Student: The target is an arsenical resistance operon repressor from Gammaproteobacteria: MSLLPLQLFKNLADETRLGIVLLLKARGELCVCDLCTALAQSQPKISRHLAMLRESGLLRDRKQGKWVHYRLSPQMPAWAAQVIEQAWLSQQDDVRLMISRLTDGPGCR

The starting binder is a nanobody: QLQLVESGGGLVQAGGSMRLSCAASRNIEDYLVGWHRQAPGKQRELVAKIIDDITYYADSVKGRFTISRDNTKNTVYLQMNSLKVEDTAVYYCAAREISREPTYWGQGTQVTVSS

Here is the predicted structure of the unmutated complex.
Amino acid sequence: MSLLPLQLFKNLADETRLGIVLLLKARGELCVCDLCTALAQSQPKISRHLAMLRESGLLRDRKQGKWVHYRLSPQMPAWAAQVIEQAWLSQQDDVRLMISRLTDGPGCR
Amino acid sequence: QLQLVESGGGLVQAGGSMRLSCAASRNIEDYLVGWHRQAPGKQRELVAKIIDDITYYADSVKGRFTISRDNTKNTVYLQMNSLKVEDTAVYYCAAREISREPTYWGQGTQVTVSS
């Protein structure tokens, strides 16, 4: 399955999924609970959107202990990564506000 | 517990079109639904999948096949255009809740493309 522009834009045309993608762009890797905190959303809602993004090839996950960590896929085409970067540049203040809800510490283990 | 029934297969000439249907025994709105195919002697391969309004296609069918769904009928469709002899296979509908739930499979419908 190759990523098409329409598939990328449909994934990003949701406020929660866009927020997830921009947070991961800014921080590199986050776990489910960090994403829930930053987006002020329930874990079931965040988990469903993470699964949709993973099925589209936009995210990679890894387990560390009982926690799942997510990052943007390194297999993402360069054009899609550039779209995300430009969206992130336009939203830096909003992304900083979301990140400000996180506290220092180990996060999910 | 979820039952899937494929229909719409048959014989078609190369270059022709055909529409497959996958009827589900209950609501599948929250499911990832896909079409797979298996030609004789080959491994089953994913052809297309859909979750919500987001669709994905194998490179071999991109631009020729369209997956869609009608949640009021609990049905998922595969519109196949510009058919080629290599599209000849048994086509299976599969559905899975986006989480770790088991995958449910239909029994398949034969599509035969003649030259």
């Amino acid at each position: 399955m190759s990523l098409l522009p329409l598939q990328l834009f449909k994934n990003l045309a949701d406020e929660t999924r866009l927020g997830i993608v921009l947070l991961l762009k800014a921080r590199g890797e986050l776990c489910v609970c960090d994403l829930c905190t930053a987006l002020a959303q329930s874990q079931p809602k965040i988990s469903r959107h993470l699964a949709m993004l993973r099925e589209s090839g936009l995210l990679r996950d890894r387990k560390q202990g009982k926690w799942v960590h997510y990052r943007l896929s390194p297999q993402m085409p360069a054009w899609a990564a550039q779209v995300i970067e430009q969206a992130w540049l336009s939203q830096q203040d909003d992304v900083r506000l979301m990140i400000s809800r996180l506290t220092d510490g180990p996060g999910c283990r | 517990q979820l039952q899937l029934v494929e229909s719409g297969g048959g014989l078609v000439q190369a270059g022709g079109s055909m529409r497959l249907s996958c009827a589900a025994s209950r609501n599948i709105e929250d499911y990832l639904v896909g079409w797979h195919r298996q030609a004789p002697g080959k491994q089953r391969e994913l052809v297309a999948k859909i979750i919500d309004d987001i669709t994905y296609y194998a490179d071999s069918v991109k631009g020729r096949f369209t997956i869609s769904r009608d949640n009021t009928k609990n049905t998922v469709y595969l519109q196949m255009n510009s058919l080629k002899v290599e599209d000849t296979a048994v086509y299976y509908c599969a559905a899975r809740e986006i989480s770790r739930e088991p995958t449910y499979w239909g029994q398949g419908t034969q599509v035969t493309v003649s030259s």

How does it sit?

Tutor: Mostly against helices, through its CDR loops. With residues numbered sequentially, not by an antibody scheme, binder Asp30 and Asp52 form salt bridges with target Arg48, while binder Lys49 and Arg96 pair with target Glu55. In CDR2, Ile51 rests on target Met52, Ile54 on target Lys10 and Asn11, and Tyr56 on target Gln7 and Ser56. In CDR3, Ile98 meets target Ala51. These structures and all effects on binding are a prediction model's presumably reasonable guesses, and none is measured.

Student: What happens with tyrosine 57 to isoleucine and serine 99 to threonine?

Tutor: Predicted binding is greatly reduced. Binder Tyr57 only grazes target Met1 and binder Ser99 has no steady partner, yet the mutant cannot be placed reliably. The contacts don't explain this.

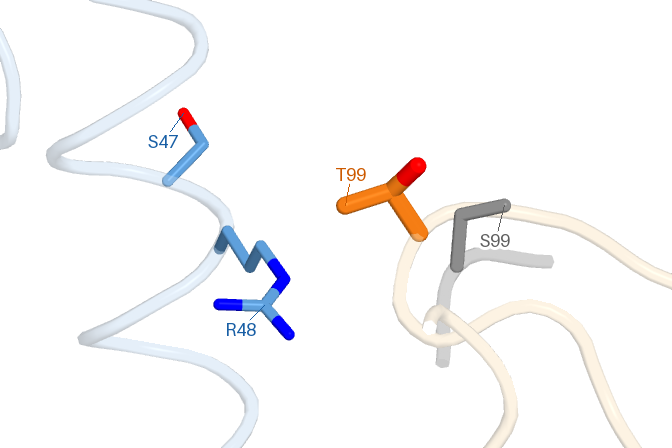
Serine 99 to threonine near target Ser47 and Arg48, with the old side chain gray, the new orange and target residues blue. Each close-up shows one of several predicted models, with close polar atoms joined by dashes; a bond that most other predictions lack is treated as absent in the text.

Student: And aspartate 52 to valine with isoleucine 98 to tyrosine?

Tutor: That is computed to be strongly unfavorable, with no dependable pose. Valine cannot keep the salt bridge to target Arg48, and tyrosine may be too bulky beside target Ala51. Either could be responsible.

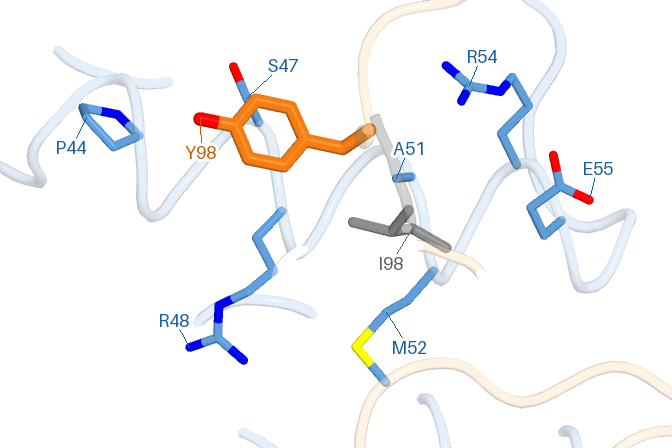
Isoleucine 98 to tyrosine near target Arg48, Ala51, Met52 and Glu55.

Student: What about tyrosine 56 to asparagine and alanine 58 to tryptophan?

Tutor: Predicted binding is reduced. Asparagine hydrogen-bonds to target Gln7 and touches target Met1, but loses the ring's packing against target Ser56. Tryptophan, like alanine, merely brushes Met1, so its bulk seems to offer little compensation.

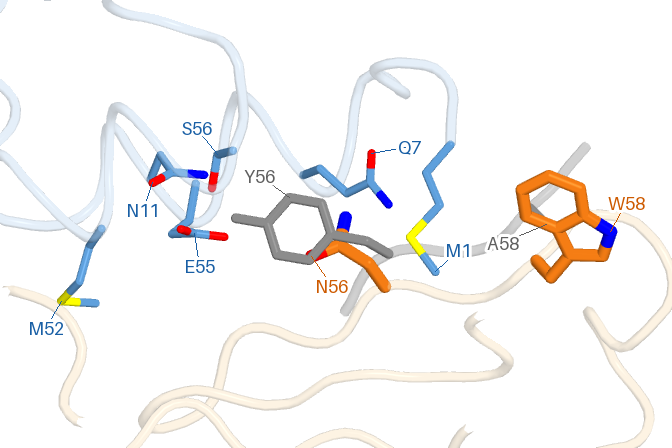
Tyrosine 56 to asparagine and alanine 58 to tryptophan near target Met1, Gln7 and Ser56.

Student: Suppose we take tyrosine 56 to leucine and tyrosine 57 to phenylalanine?

Tutor: Predicted binding is essentially unchanged, so the starting design remains the parent sequence. Leucine keeps the packing against target Gln7 and Ser56, suggesting that a sizeable nonpolar group can replace the ring. Phenylalanine stays marginal, and binder Asp59 gains a hydrogen bond to target Ser2.

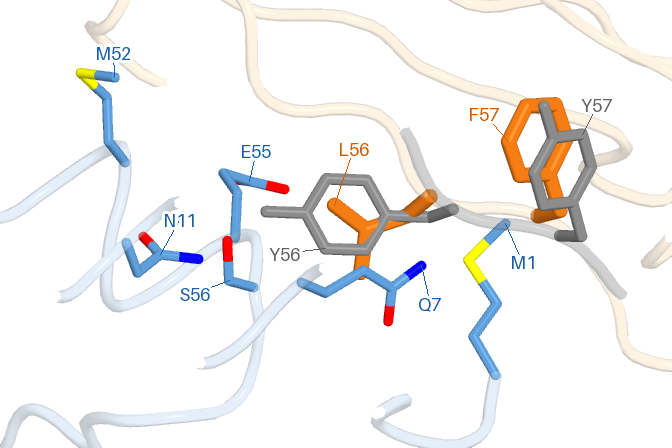
Tyrosine 56 to leucine and tyrosine 57 to phenylalanine near target Met1, Gln7 and Ser56.

Student: How does aspartate 30 to phenylalanine fare with tyrosine 56 to asparagine?

Tutor: The pair is computed to be very unfavorable, and its placement is uncertain. It removes both a CDR1 charge facing target Arg48 and the ring lying on target Gln7, probably weakening separate parts of the interface.

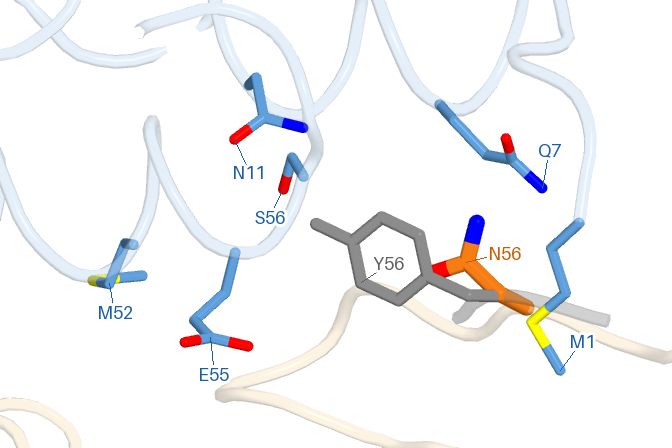
Tyrosine 56 to asparagine near target Gln7, Asn11 and Ser56.

Student: What of aspartate 52 to glutamate and serine 99 to threonine?

Tutor: Predicted binding is greatly improved, and this mutant becomes the parent sequence. Glutamate keeps the salt bridge to target Arg48 and the contact with target Met52, while threonine now leans on Arg48. Binder Asp30 adds a backbone hydrogen bond to Arg48, and binder Ile98 reaches Met52. The longer acid may let the loops settle more snugly, though neither edit can take sole credit.

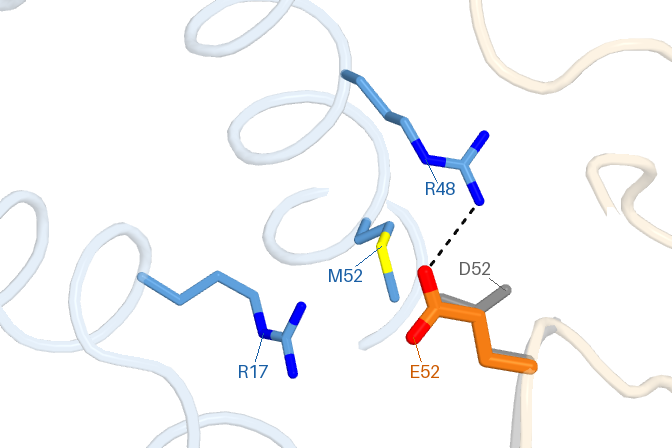
Aspartate 52 to glutamate near target Arg17, Arg48 and Met52.

Student: From there, tyrosine 56 to asparagine and threonine 99 to asparagine?

Tutor: Predicted binding is sharply reduced. Binder Asn56 hydrogen-bonds to target Gln7, and binder Asn99 to target Ser47 and Arg54. But the ring's packing goes, and binder Ile98 loses target Met52 and Glu55. Polar groups must shed water to pair, so the new bonds may not repay the lost packing.

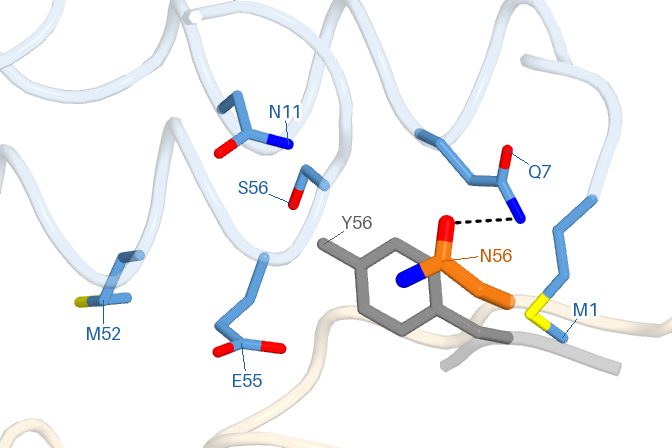
Tyrosine 56 to asparagine near target Met1, Gln7, Glu55 and Ser56.

Student: And aspartate 30 to asparagine with glutamate 52 to aspartate?

Tutor: This is computed to be strongly unfavorable. The shorter acid still pairs with target Arg48, but the neutral asparagine hardly reaches it, and binder Ile98 slips off target Met52. That arginine appears to prefer acids at both positions.

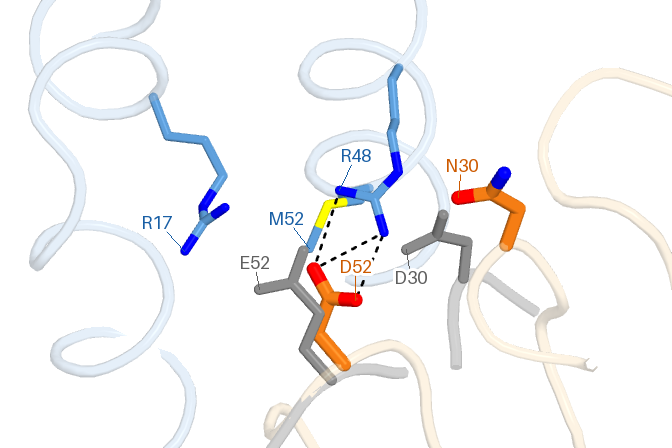
Glutamate 52 to aspartate and aspartate 30 to asparagine near target Arg48 and Met52.

Student: What about aspartate 30 to tyrosine and threonine 99 to glutamate?

Tutor: Predicted binding is much reduced, and no credible pose emerges. Both old side chains touch target Arg48. Tyrosine cannot form the salt bridge, and an acid at binder position 99 apparently fails to stand in.

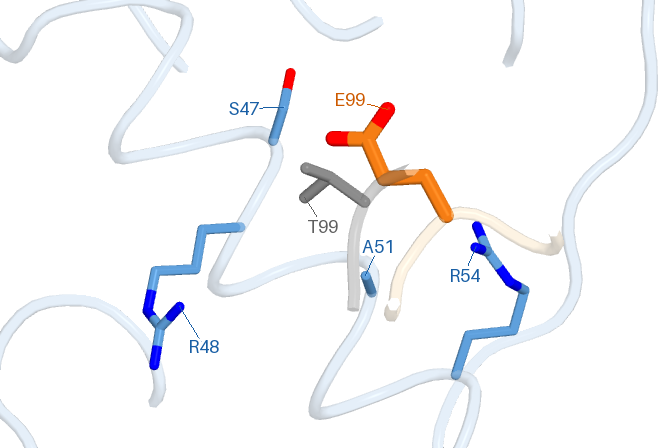
Threonine 99 to glutamate near target Ser47, Arg48 and Arg54.

Student: How about threonine 55 to proline and tyrosine 57 to isoleucine?

Tutor: The pair is computed to be favorable, and both edits enter the parent sequence. Proline keeps the backbone hydrogen bond to target Gln7, while isoleucine only skims target Met1. The gains lie nearby: binder Lys49, Ile51 and Ile54 now pack against target Met1, Glu55 and Gln7, respectively. Proline may steady CDR2 in a suitable shape, but its effect isn't isolated. The same isoleucine appears in an unfavorable mutant earlier, so context seems to matter.

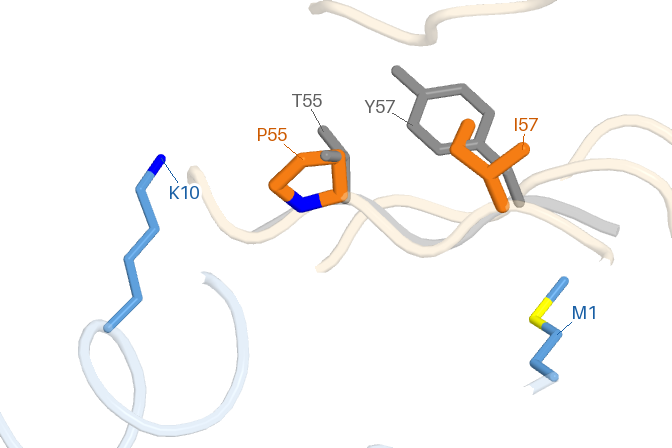
Threonine 55 to proline and tyrosine 57 to isoleucine near target Met1 and Lys10.

Student: What if we revert glutamate 52 to aspartate and threonine 99 to serine?

Tutor: Predicted binding is reduced. The salt bridge to target Arg48 survives, but serine lacks threonine's light touch on that helix, and binder Ile98 loses target Glu55. This supports the glutamate and threonine together, again without separating them.

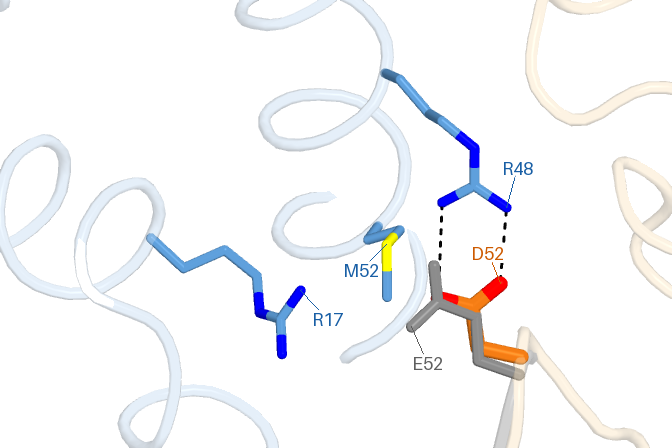
Glutamate 52 to aspartate near target Arg17, Arg48 and Met52.

Student: And isoleucine 54 to serine with proline 55 to threonine?

Tutor: That is computed to be highly unfavorable, leaving the binding mode unresolved. Small, polar serine probably cannot cover target Gln7, Lys10 and Asn11 as isoleucine does, and any stiffening from proline goes too.

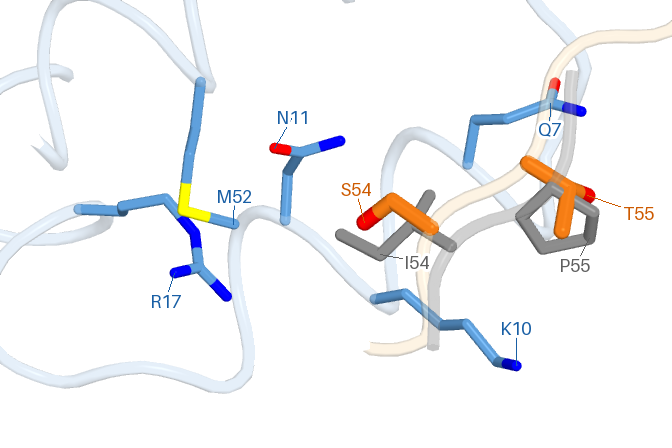
Isoleucine 54 to serine and proline 55 to threonine, overlaid on the parent pose, near target Gln7, Lys10 and Asn11.

Student: What do aspartate 30 to asparagine and isoleucine 54 to phenylalanine do?

Tutor: They greatly reduce predicted binding. Asparagine offers target Arg48 a hydrogen bond in place of a salt bridge. Phenylalanine trades target Gln7 for target Met52, and binder Asp53 loses its backbone bond to target Lys10. Binder Arg96 also comes near target Arg54, where like charges may repel.

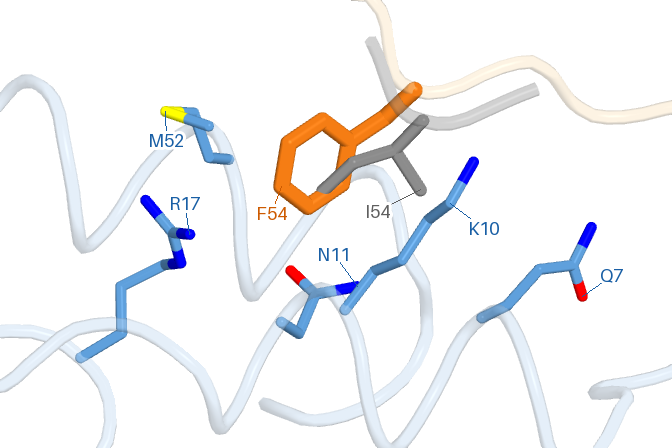
Isoleucine 54 to phenylalanine near target Gln7, Lys10, Asn11 and Met52.

Student: How does tyrosine 56 to serine fare with arginine 96 to tyrosine?

Tutor: Predicted binding is steeply reduced, and the mutant has no trustworthy placement. In the parent sequence, binder Tyr56 lies against target Met1, Gln7 and Ser56 and hydrogen-bonds to target Asn11, a span that serine is probably too small to cover. In CDR3, a neutral tyrosine cannot replace arginine's salt bridge to target Glu55. Either loss could account for the result.

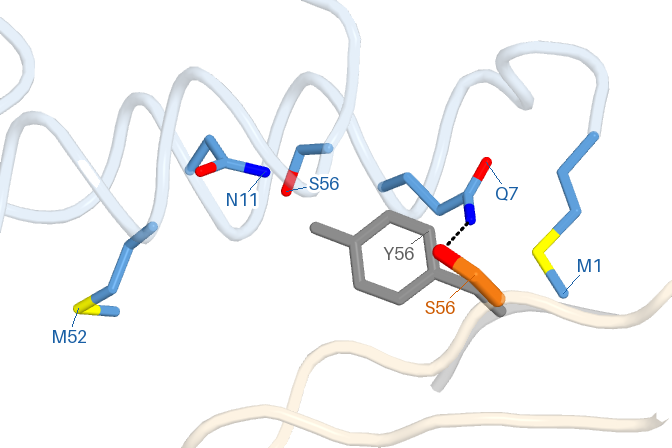
Tyrosine 56 to serine near target Met1, Gln7, Asn11 and Ser56.

Student: What about aspartate 30 to glutamine and aspartate 53 to tyrosine?

Tutor: The mutant is computed to be very unfavorable. Glutamine still touches and hydrogen-bonds to target Arg48, but carries no charge. Tyrosine, in CDR2, loses the backbone bond to target Lys10. Both losses plausibly contribute.

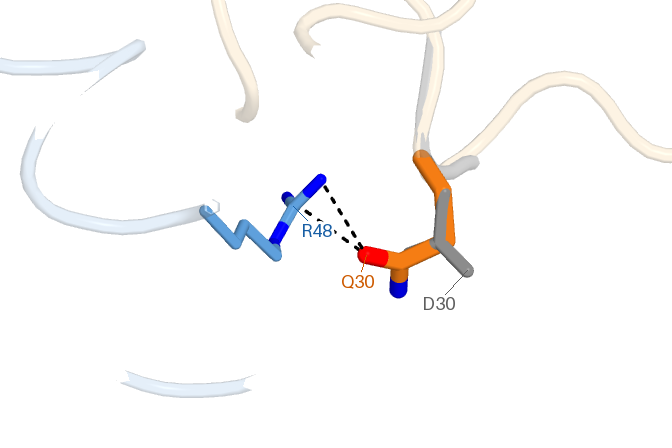
Aspartate 30 to glutamine near target Arg48.

Student: And alanine 58 to isoleucine with threonine 99 to tyrosine?

Tutor: Predicted binding is greatly reduced, and the pose becomes uncertain. Binder Ala58 only brushes target Met1, and binder Thr99 sits lightly by target Ser47, Arg48 and Ala51, so there is little contact to lose. Both replacements are larger and might crowd the interface or distort their loops, though the contacts cannot confirm that.

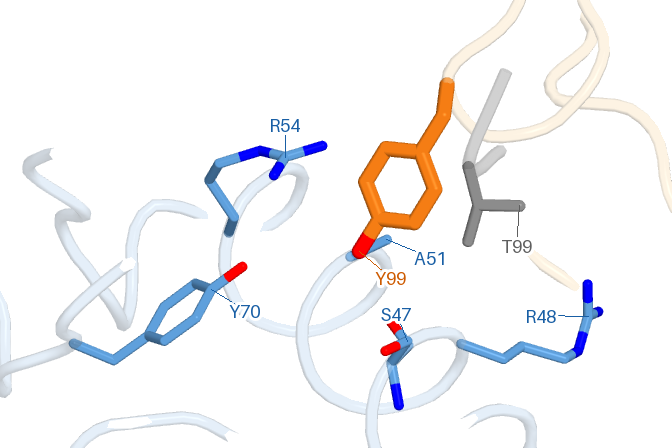
Threonine 99 to tyrosine, overlaid on the parent pose, near target Ser47, Arg48, Ala51 and Arg54.

Student: What happens with glutamate 52 to arginine and threonine 99 to serine?

Tutor: That pair is computed to be strongly unfavorable, with no settled binding mode. Arginine puts a positive charge where glutamate pairs with target Arg48, likely turning attraction into repulsion. Serine also gives up threonine's methyl group, but the milder drop when it accompanies aspartate at position 52 points toward the arginine as the added cost.

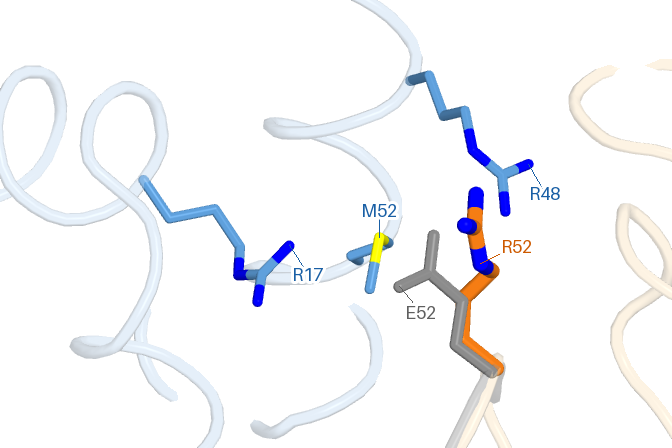
Glutamate 52 to arginine, overlaid on the parent pose, near target Arg17, Arg48 and Met52.

Student: Which design comes out best overall?

Tutor: The one carrying aspartate 52 to glutamate, threonine 55 to proline, tyrosine 57 to isoleucine and serine 99 to threonine. Its predicted binding is greatly improved over the start, and its interface is modelled with confidence.

Its sequence is: QLQLVESGGGLVQAGGSMRLSCAASRNIEDYLVGWHRQAPGKQRELVAKIIEDIPYIADSVKGRFTISRDNTKNTVYLQMNSLKVEDTAVYYCAAREITREPTYWGQGTQVTVSS

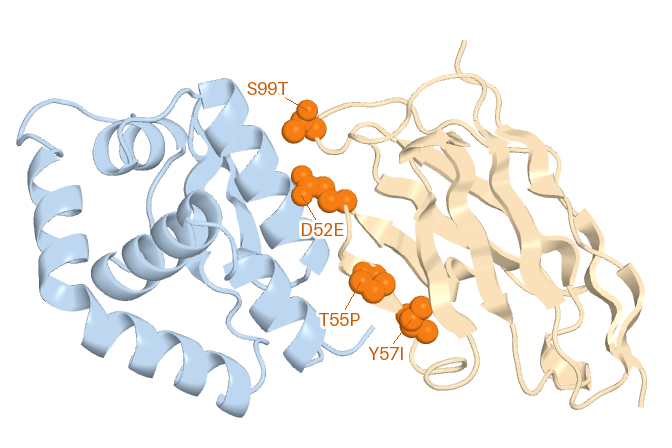
The whole final complex, with the target pale blue, the binder pale orange and the side chains that differ from the start as orange spheres.

Student: So what does this target want from a binder?

Tutor: The predictions favor matched charges around a nonpolar middle. Target Arg48 is best met by two acids, binder Asp30 and Glu52, and target Glu55 pairs with binder Lys49 and Arg96. Between them, binder Ile51 and Ile98 cover target Met52. Along the target's first helix, the predictions favor isoleucine at binder position 54 and a sizeable packing group, tyrosine or leucine, at 56. Binder Pro55 with Ile57, and Glu52 with Thr99, are supported as pairs.

They disfavor neutral residues at binder position 30, a nonpolar or positive one at 52, small polar ones at 54 or 56, and aromatic rings at 53, 54, 96, 98 or 99. Because every mutant carries two edits, each of those warnings is an inference, firmest where the pattern repeats, as at positions 30 and 56.